# Reading a minibinder's interface with TIC 32

The starting design is a 92-residue minibinder that sets its strands, nearby loops and first helix against the chloroplastic short-chain dehydrogenase TIC 32 from Euphyllophyta. All structures and binding outcomes here are computed predictions, and none comes from an experiment.

Target sequence: MVWPFARAHTSSGFNSRSTAEDVTDGIDASKLTAIVTGASSGVGAETARVLVKRGAHVIMAVRNVSAGEEVKRRILKETNNARVHVLQLDLSSLDSVGNFVNEFEALNLPLNILVNNAGVMACSYELSTDGIELQFATNHIGHFLLTNLLLDNMKRTAQESGNEGRIVNVSSTAHYITYSGGIRFTAINEKSGYNSWLAYGQSKLSNILHAKELTRRFQGAATQCFVALHPSLKDVSGKYFVDSNEAKPSAQAEDPLLAKRLWEFSDDLISKRCGQKE

Starting design: MSRLDRMNIKMIMDEDGIMLLLIEDEDGELHVFLAIVMEDGTMEAVDVTLSDNEDVVEHANEALEDIDEIEASELDEDLRELLEEYFEELDQ

A model of the two together, with the target as the first chain:
Amino acid sequence: MVWPFARAHTSSGFNSRSTAEDVTDGIDASKLTAIVTGASSGVGAETARVLVKRGAHVIMAVRNVSAGEEVKRRILKETNNARVHVLQLDLSSLDSVGNFVNEFEALNLPLNILVNNAGVMACSYELSTDGIELQFATNHIGHFLLTNLLLDNMKRTAQESGNEGRIVNVSSTAHYITYSGGIRFTAINEKSGYNSWLAYGQSKLSNILHAKELTRRFQGAATQCFVALHPSLKDVSGKYFVDSNEAKPSAQAEDPLLAKRLWEFSDDLISKRCGQKE
Amino acid sequence: MSRLDRMNIKMIMDEDGIMLLLIEDEDGELHVFLAIVMEDGTMEAVDVTLSDNEDVVEHANEALEDIDEIEASELDEDLRELLEEYFEELDQ
């Protein structure tokens, strides 16, 4: 993962880069296949739209298929000969992640670009169907599993095409504001001490740590990992532009031991849930 | 003229609508807030300065170090009223 990658682009507070621009920087998107999570609204929908406009084959991974199909219809009106699929993905469900990967693999498509964008924000305390605190489950664990299950396809695609694979974990400036120590490992699923904003920040810190550890584990692979931080500089009038060179991650986001611990914790958490079902 | 008009205010907002505010009051004390407009249209704000995590103020200060100050009149009206009410209660 290369946080300084975003710094390499000269920018100001009003020269923002979209996630689509970041993930396609320096490569021709017209021959690429991308998965975008959370593509039925907001940043995810815009990322999908821009990628399609640049000629990429885009899989919109969405929880609400009807909403995703509506976005797809608007994209098809804008871009002739667009290549777009809508597939259901509920990141809060480990089974749904597995089913999504099976459906994607059945399409027999390469995979060059994975944009891990979907999320829930500052919700009341809730456990997922797998017994994992909902923001951590959706924003981090679901993407962690999704990425792990798709890595073999991405590595194979990079080798066969000669194009580097790219994985983007979308984070937030909220990652600065989290529980003491960054991640409350021993109490991750506990209602006691839950704070909806700190849990959101925890999940967004996890997005950065995951990308950093992924990069460390796959040095020398043909796949790069990027983190797209969603820092927004907003005037009070509405729409906002991002200057990623002005928004550096926290010291905790740069801690390689925390990144390693989170990876091992996440792997174990998934394993225990899958083992219990067996 | 409200107290908030005499304070130094910095704010950033991400594309999800989460606002991080750093406010330096007249005595030089730093206050950190997270705020958002909820789905039902209400403004919610939380003072995270008082959290058990003492690093929050340092992290917020680093995040907003290069951000220009804004005037209280530039804030969302509901947020401004919440903050004015908050600081009035602190004086009591």

In the model, the binder's Leu20, Leu34, Val48 and Val56 gather around target Ile177, while its Leu34, Ile36 and Val46 meet target Trp197. Binder Asp14 hydrogen-bonds to target Ser172, and the binder's first helix lies against target Tyr176. Each variant is made from, and compared with, the best design so far, called the working design.

## 1. Asp16→Gln

Binder Asp16 sits in a loop, against target Met121. What does a longer, neutral side chain do here?

Result: The variant comes out ahead in the prediction and becomes the working design. The pose shifts, and Gln16 hydrogen-bonds to the backbone of target Ser171. Its extra reach probably brings the amide to a partner that aspartate misses.

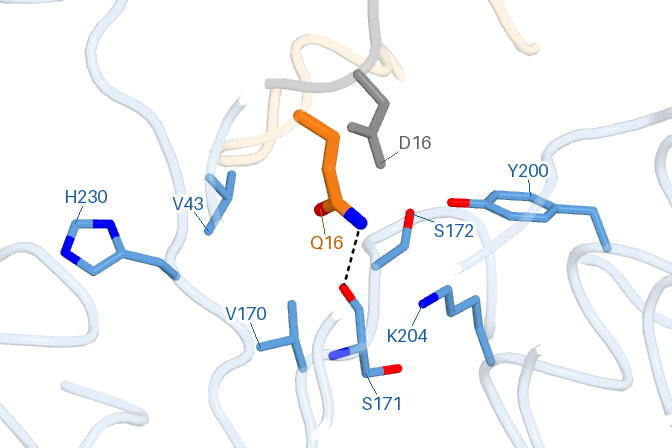
Asp16→Gln, with the old side chain gray, the new one orange and target residues blue, including Ser171 and Tyr200. Dashes in these pictures mark polar contacts in a single prediction; the text counts only contacts that most of the models share.

## 2. Met13→Glu

Met13, on the binder's first strand, only grazes target Thr173, Pro231 and Lys234. How does glutamate compare?

Result: This is a predicted gain, and the edit is kept. Glu13 has no lasting target contact, but the binder shifts: its Glu15 meets target Ser18, and its His59 trades contact with target Gln252 for a hydrogen bond to the target's Tyr176 backbone. The benefit may therefore be indirect.

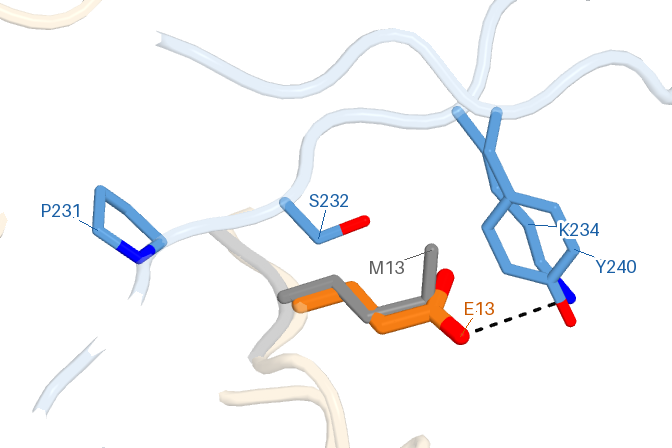
Met13→Glu, with target Pro231, Ser232, Lys234 and Tyr240.

## 3. Glu13→Trp

Binder Glu13 has no regular partner on the target. Does a large aromatic ring change the outlook?

Result: The prediction is about level, so Glu13 stays. In a shifted pose, Trp13 rests against target Arg7, Ser232, Lys234 and Val236, while binder Glu15 leaves target Ser18. Touching more of the target need not improve predicted binding.

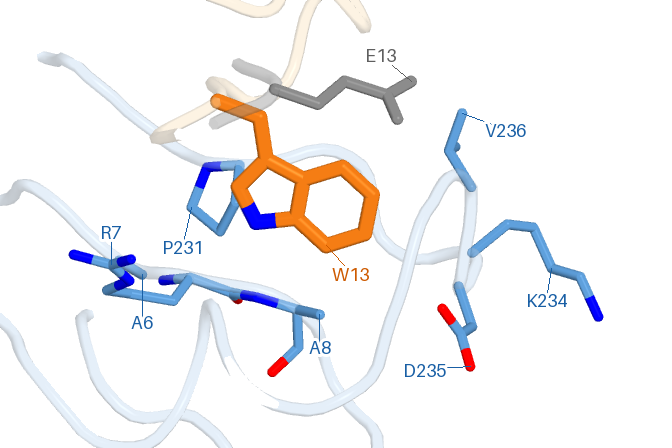
Glu13→Trp, with target Arg7, Lys234 and Val236.

## 4. Leu64→Arg

Leu64, in the binder's first helix, makes no sustained contact with the target. What follows from placing arginine there?

Result: The variant falls far behind in the prediction, and Leu64 stays. Arg64 finds no steady partner either, yet the pose moves. Among other changes, binder Leu34 loses target Ile177 as binder Val32 gains it, and binder Glu15 loses its hydrogen bond to the target's Thr19 backbone. Leucine may support the binder's own fold, though the contacts do not establish this.

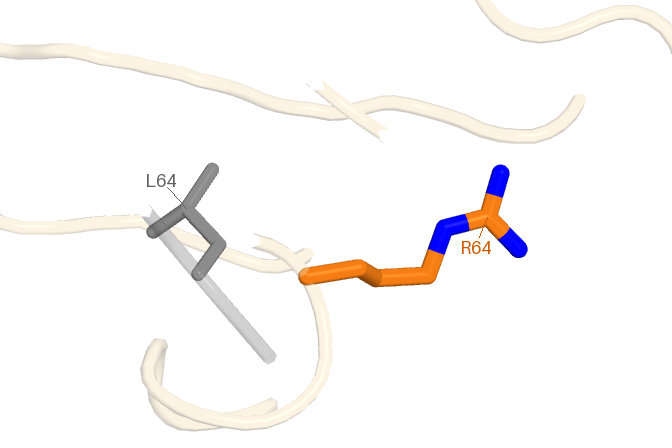
Leu64→Arg, with the old binder overlaid on the new pose and no target residue near enough to draw.

## 5. Gln16→Tyr

Binder Gln16 now hydrogen-bonds to target Tyr200 and the target's Ser171 backbone. How does tyrosine fare in this loop?

Result: The edit is expected to hurt and is dropped. Tyr16 contacts target Val43 and Val170 and hydrogen-bonds to target Asn117, while the shifted binder's Glu15 loses target Ser18 and Val43. The rigid ring apparently cannot reproduce glutamine's geometry, and its new partners seem not to compensate.

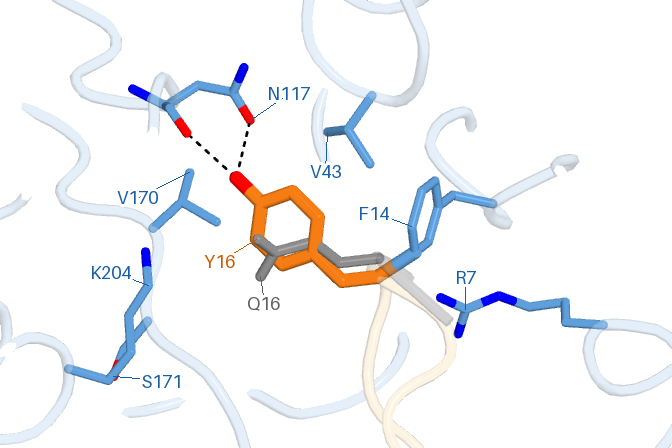
Gln16→Tyr, with target Val43, Asn117, Val170 and Ser171.

## 6. Ile18→Val and Val46→Met

Ile18, on the binder's second strand, touches target Met121 and Tyr200. Val46, on its fourth, touches target Trp197. What happens when the first shrinks and the second lengthens?

Result: The pair brings a predicted gain, and both edits carry forward. Val18 only brushes the target. Met46 lies against target Trp3 and Trp197, and binder Glu44 also reaches Trp197. Flexible methionine may fit well against these aromatic rings, but neither edit can be credited alone.

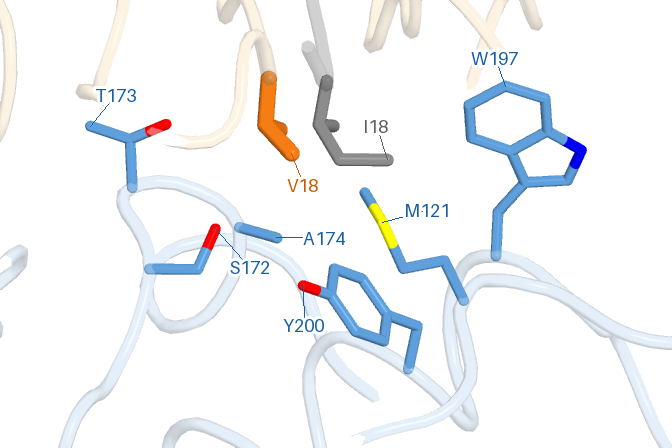
Ile18→Val, with target Met121, Trp197 and Tyr200.

## 7. Asp14→Gly

On the binder's first strand, Asp14 hydrogen-bonds to target Ser172 and the target's Thr173 backbone, and rests against Thr173 and Leu229. What if its side chain is removed?

Result: A large predicted loss follows, so Asp14 stays. Gly14 scarcely reaches target Thr173, the pose shifts, and binder Gln16 loses its bond to target Ser171. Aspartate likely anchors this stretch of the binder, and glycine may also loosen the strand.

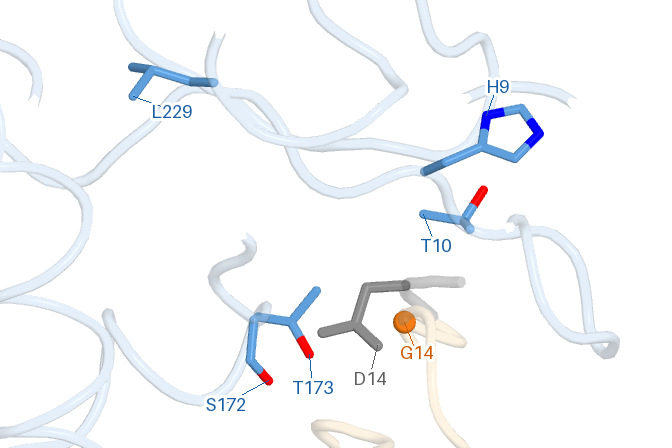
Asp14→Gly, with target Ser172, Thr173 and Leu229.

## 8. Ile36→Gly

On the binder's third strand, Ile36 presses against target Met121 and Trp197. What if this side chain is removed?

Result: The edit is expected to help and joins the working design. Gly36 only skims those residues, but the binder resettles, bringing its Met38 to target Met121, its Val48 to target Leu198 and its Glu62 to target Ser250. Binder Glu44 leaves target Trp197, and binder His59 loses its bond to target Tyr176. Removing bulk may let the surrounding side chains seat better.

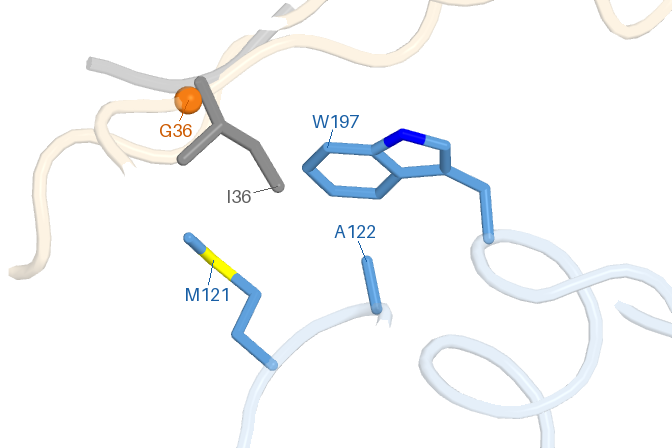
Ile36→Gly, with target Met121, Ala122 and Trp197.

## 9. Glu13→Lys

Binder Glu13 now lightly touches target Thr173. Does reversing its charge matter?

Result: The prediction hardly moves, and Glu13 remains. Lys13 makes only glancing contact with target Thr173, Ser232 and Leu233. Since lysine and tryptophan each match glutamate, the position seems to need no particular charge. Why methionine trails is unclear from its contacts.

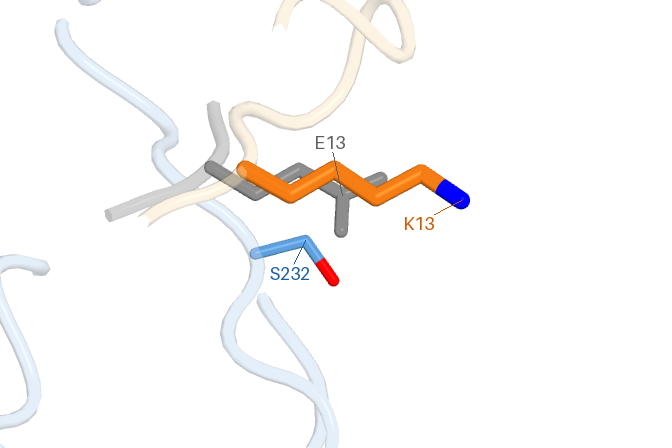
Glu13→Lys, with target Ser232.

## 10. Glu15→Asp

The binder's loop residue Glu15 hydrogen-bonds to target Thr19, touches target His230 and lies near the similarly charged target Asp243. What does a shorter acid do?

Result: The two designs roughly tie in the prediction, so Glu15 stays. In a shifted pose, Asp15 still touches His230 and remains near Asp243, but lacks the Thr19 bond. That bond probably contributes little.

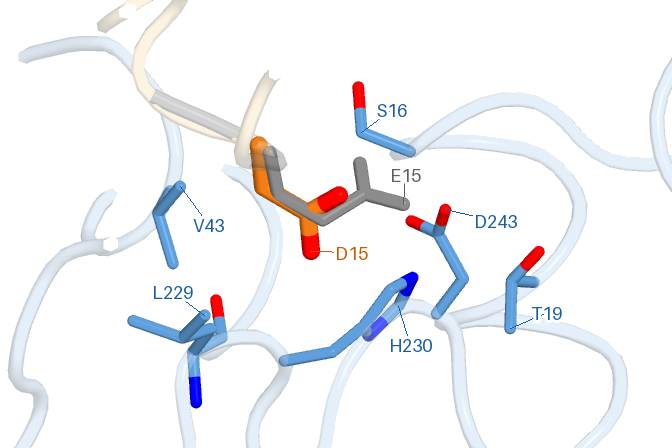
Glu15→Asp, with target Thr19, His230 and Asp243.

## 11. Asp14→Asn

Binder Asp14 bonds to target Ser172 and the target's Thr173 backbone. How does a neutral amide of similar size compare?

Result: It comes out far behind in the prediction and is set aside. Asn14 keeps the Ser172 bond and touches target His230, but loses the Thr173 bond. Binder Gln16 and Glu62 also lose their bonds to the target backbone. With glycine and asparagine both costly, the carboxylate itself seems important, probably as a strong hydrogen-bond acceptor for the backbone NH.

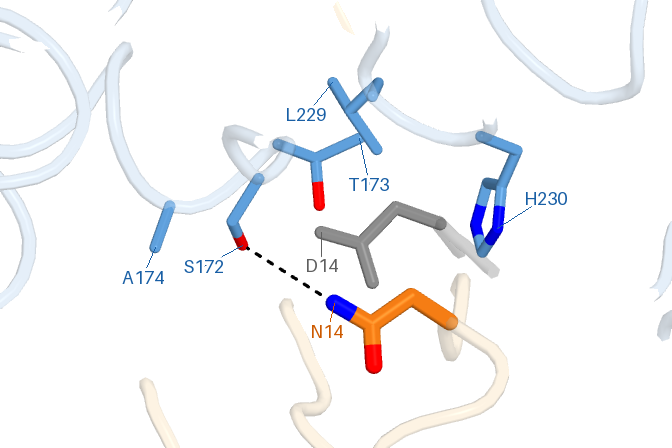
Asp14→Asn, with target Ser172, Thr173 and His230.

## 12. Gln16→Glu and Glu62→Phe

Binder Gln16 bonds to the target's Ser171 backbone. Glu62, in the binder's first helix, touches target Ser250 and bonds to the target's Ala251 backbone. What comes of adding a charge at one site and a ring at the other?

Result: There is no clear predicted change, and neither edit is kept. The pose shifts and those bonds disappear. Glu16 meets target Val43, and Phe62 meets target Tyr176 and Lys248. Binder Ile12 also gains target Tyr176, and binder Glu15 gains target Pro231. The edits could each be neutral or could offset one another.

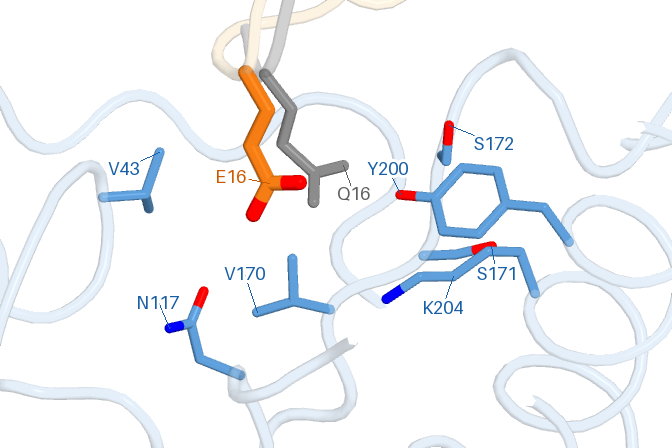
Gln16→Glu, with target Val43, Ser171 and Lys204.

## 13. Ile12→Leu

Ile12, on the binder's first strand, leans on target Thr173. Does moving the side chain's branch point make a difference?

Result: Predicted binding is essentially unchanged, so Ile12 stays. Leu12 keeps the Thr173 contact, although binder Glu62 no longer rests on target Ser250. Either hydrophobic shape seems adequate.

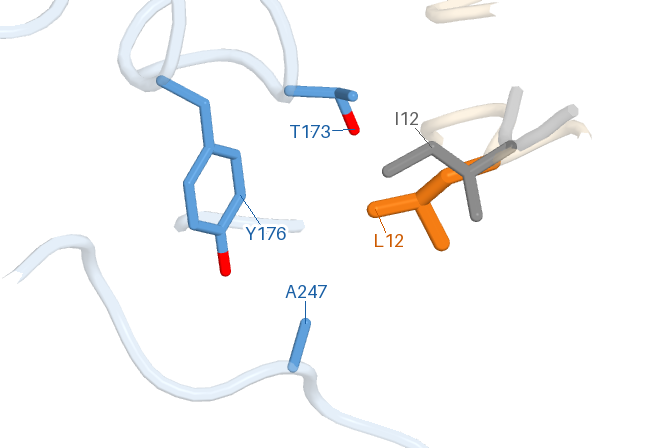
Ile12→Leu, with target Thr173, Tyr176 and Ala247.

## 14. Leu20→Asp and His59→Phe

Leu20, on the binder's second strand, sits against target Thr173, Tyr176 and Ile177. His59, in its first helix, grazes target Tyr176, Ile177 and Gln252. How do an acid and a nonpolar ring fare in their places?

Result: The predicted loss is large, and both edits are dropped. The binder adopts a different pose, with Asp20 hydrogen-bonding to target Thr173 and the target's Ala174 backbone, and Phe59 against target Tyr176. Putting a charge into a hydrophobic patch is a plausible cause, but neither edit is tested alone.

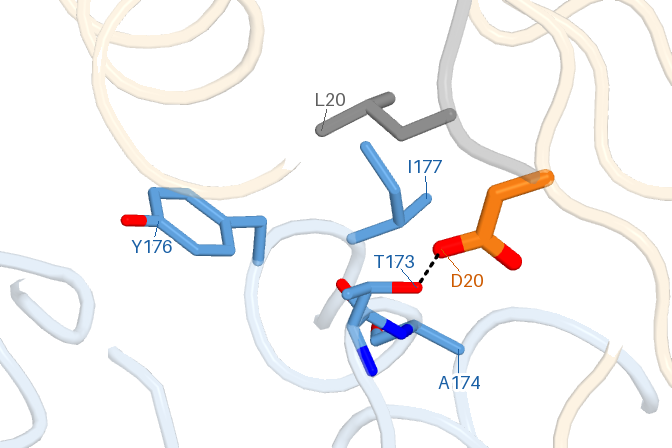
Leu20→Asp, with target Thr173, Ala174, Tyr176 and Ile177.

## The final design and what the target wants

Variant 8 is the best overall, far ahead of the start in the prediction. It carries Met13→Glu, Asp16→Gln, Ile18→Val, Ile36→Gly and Val46→Met, and its interface is modelled with confidence.

Final design: MSRLDRMNIKMIEDEQGVMLLLIEDEDGELHVFLAGVMEDGTMEAMDVTLSDNEDVVEHANEALEDIDEIEASELDEDLRELLEEYFEELDQ

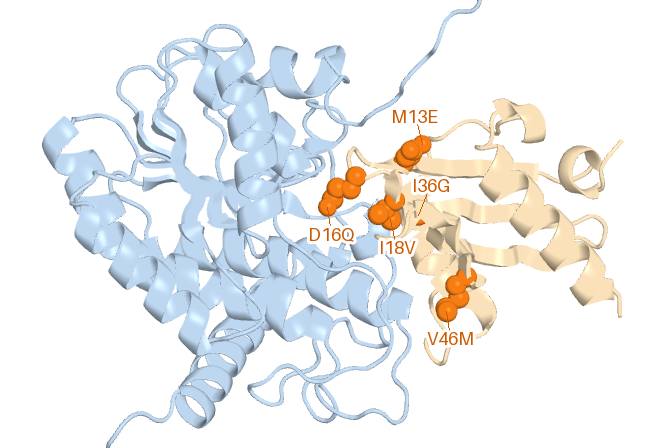
The final complex, with the target pale blue, the binder pale orange and side chains that differ from the start as orange spheres.

The predictions favor a polar anchor against target Ser171 to Thr173: aspartate at binder position 14, supported by glutamine at 16. Beside it, the favored design presents a hydrophobic face, with binder Leu20, Leu34, Val48 and Val56 around target Ile177, binder Met38 on target Met121, and binder Leu34 and Met46 on target Trp197. Glycine is preferred to isoleucine at binder position 36, while Val18 and Met46 are supported only as a pair. Binder positions 12 and 15 tolerate conservative swaps, and 13 accepts glutamate, lysine or tryptophan.

On the binder, the predictions argue against removing the carboxylate at 14, placing tyrosine at 16, or combining Asp20 with Phe59. They also disfavor arginine at 64, a position that matters despite having no lasting contact with the target.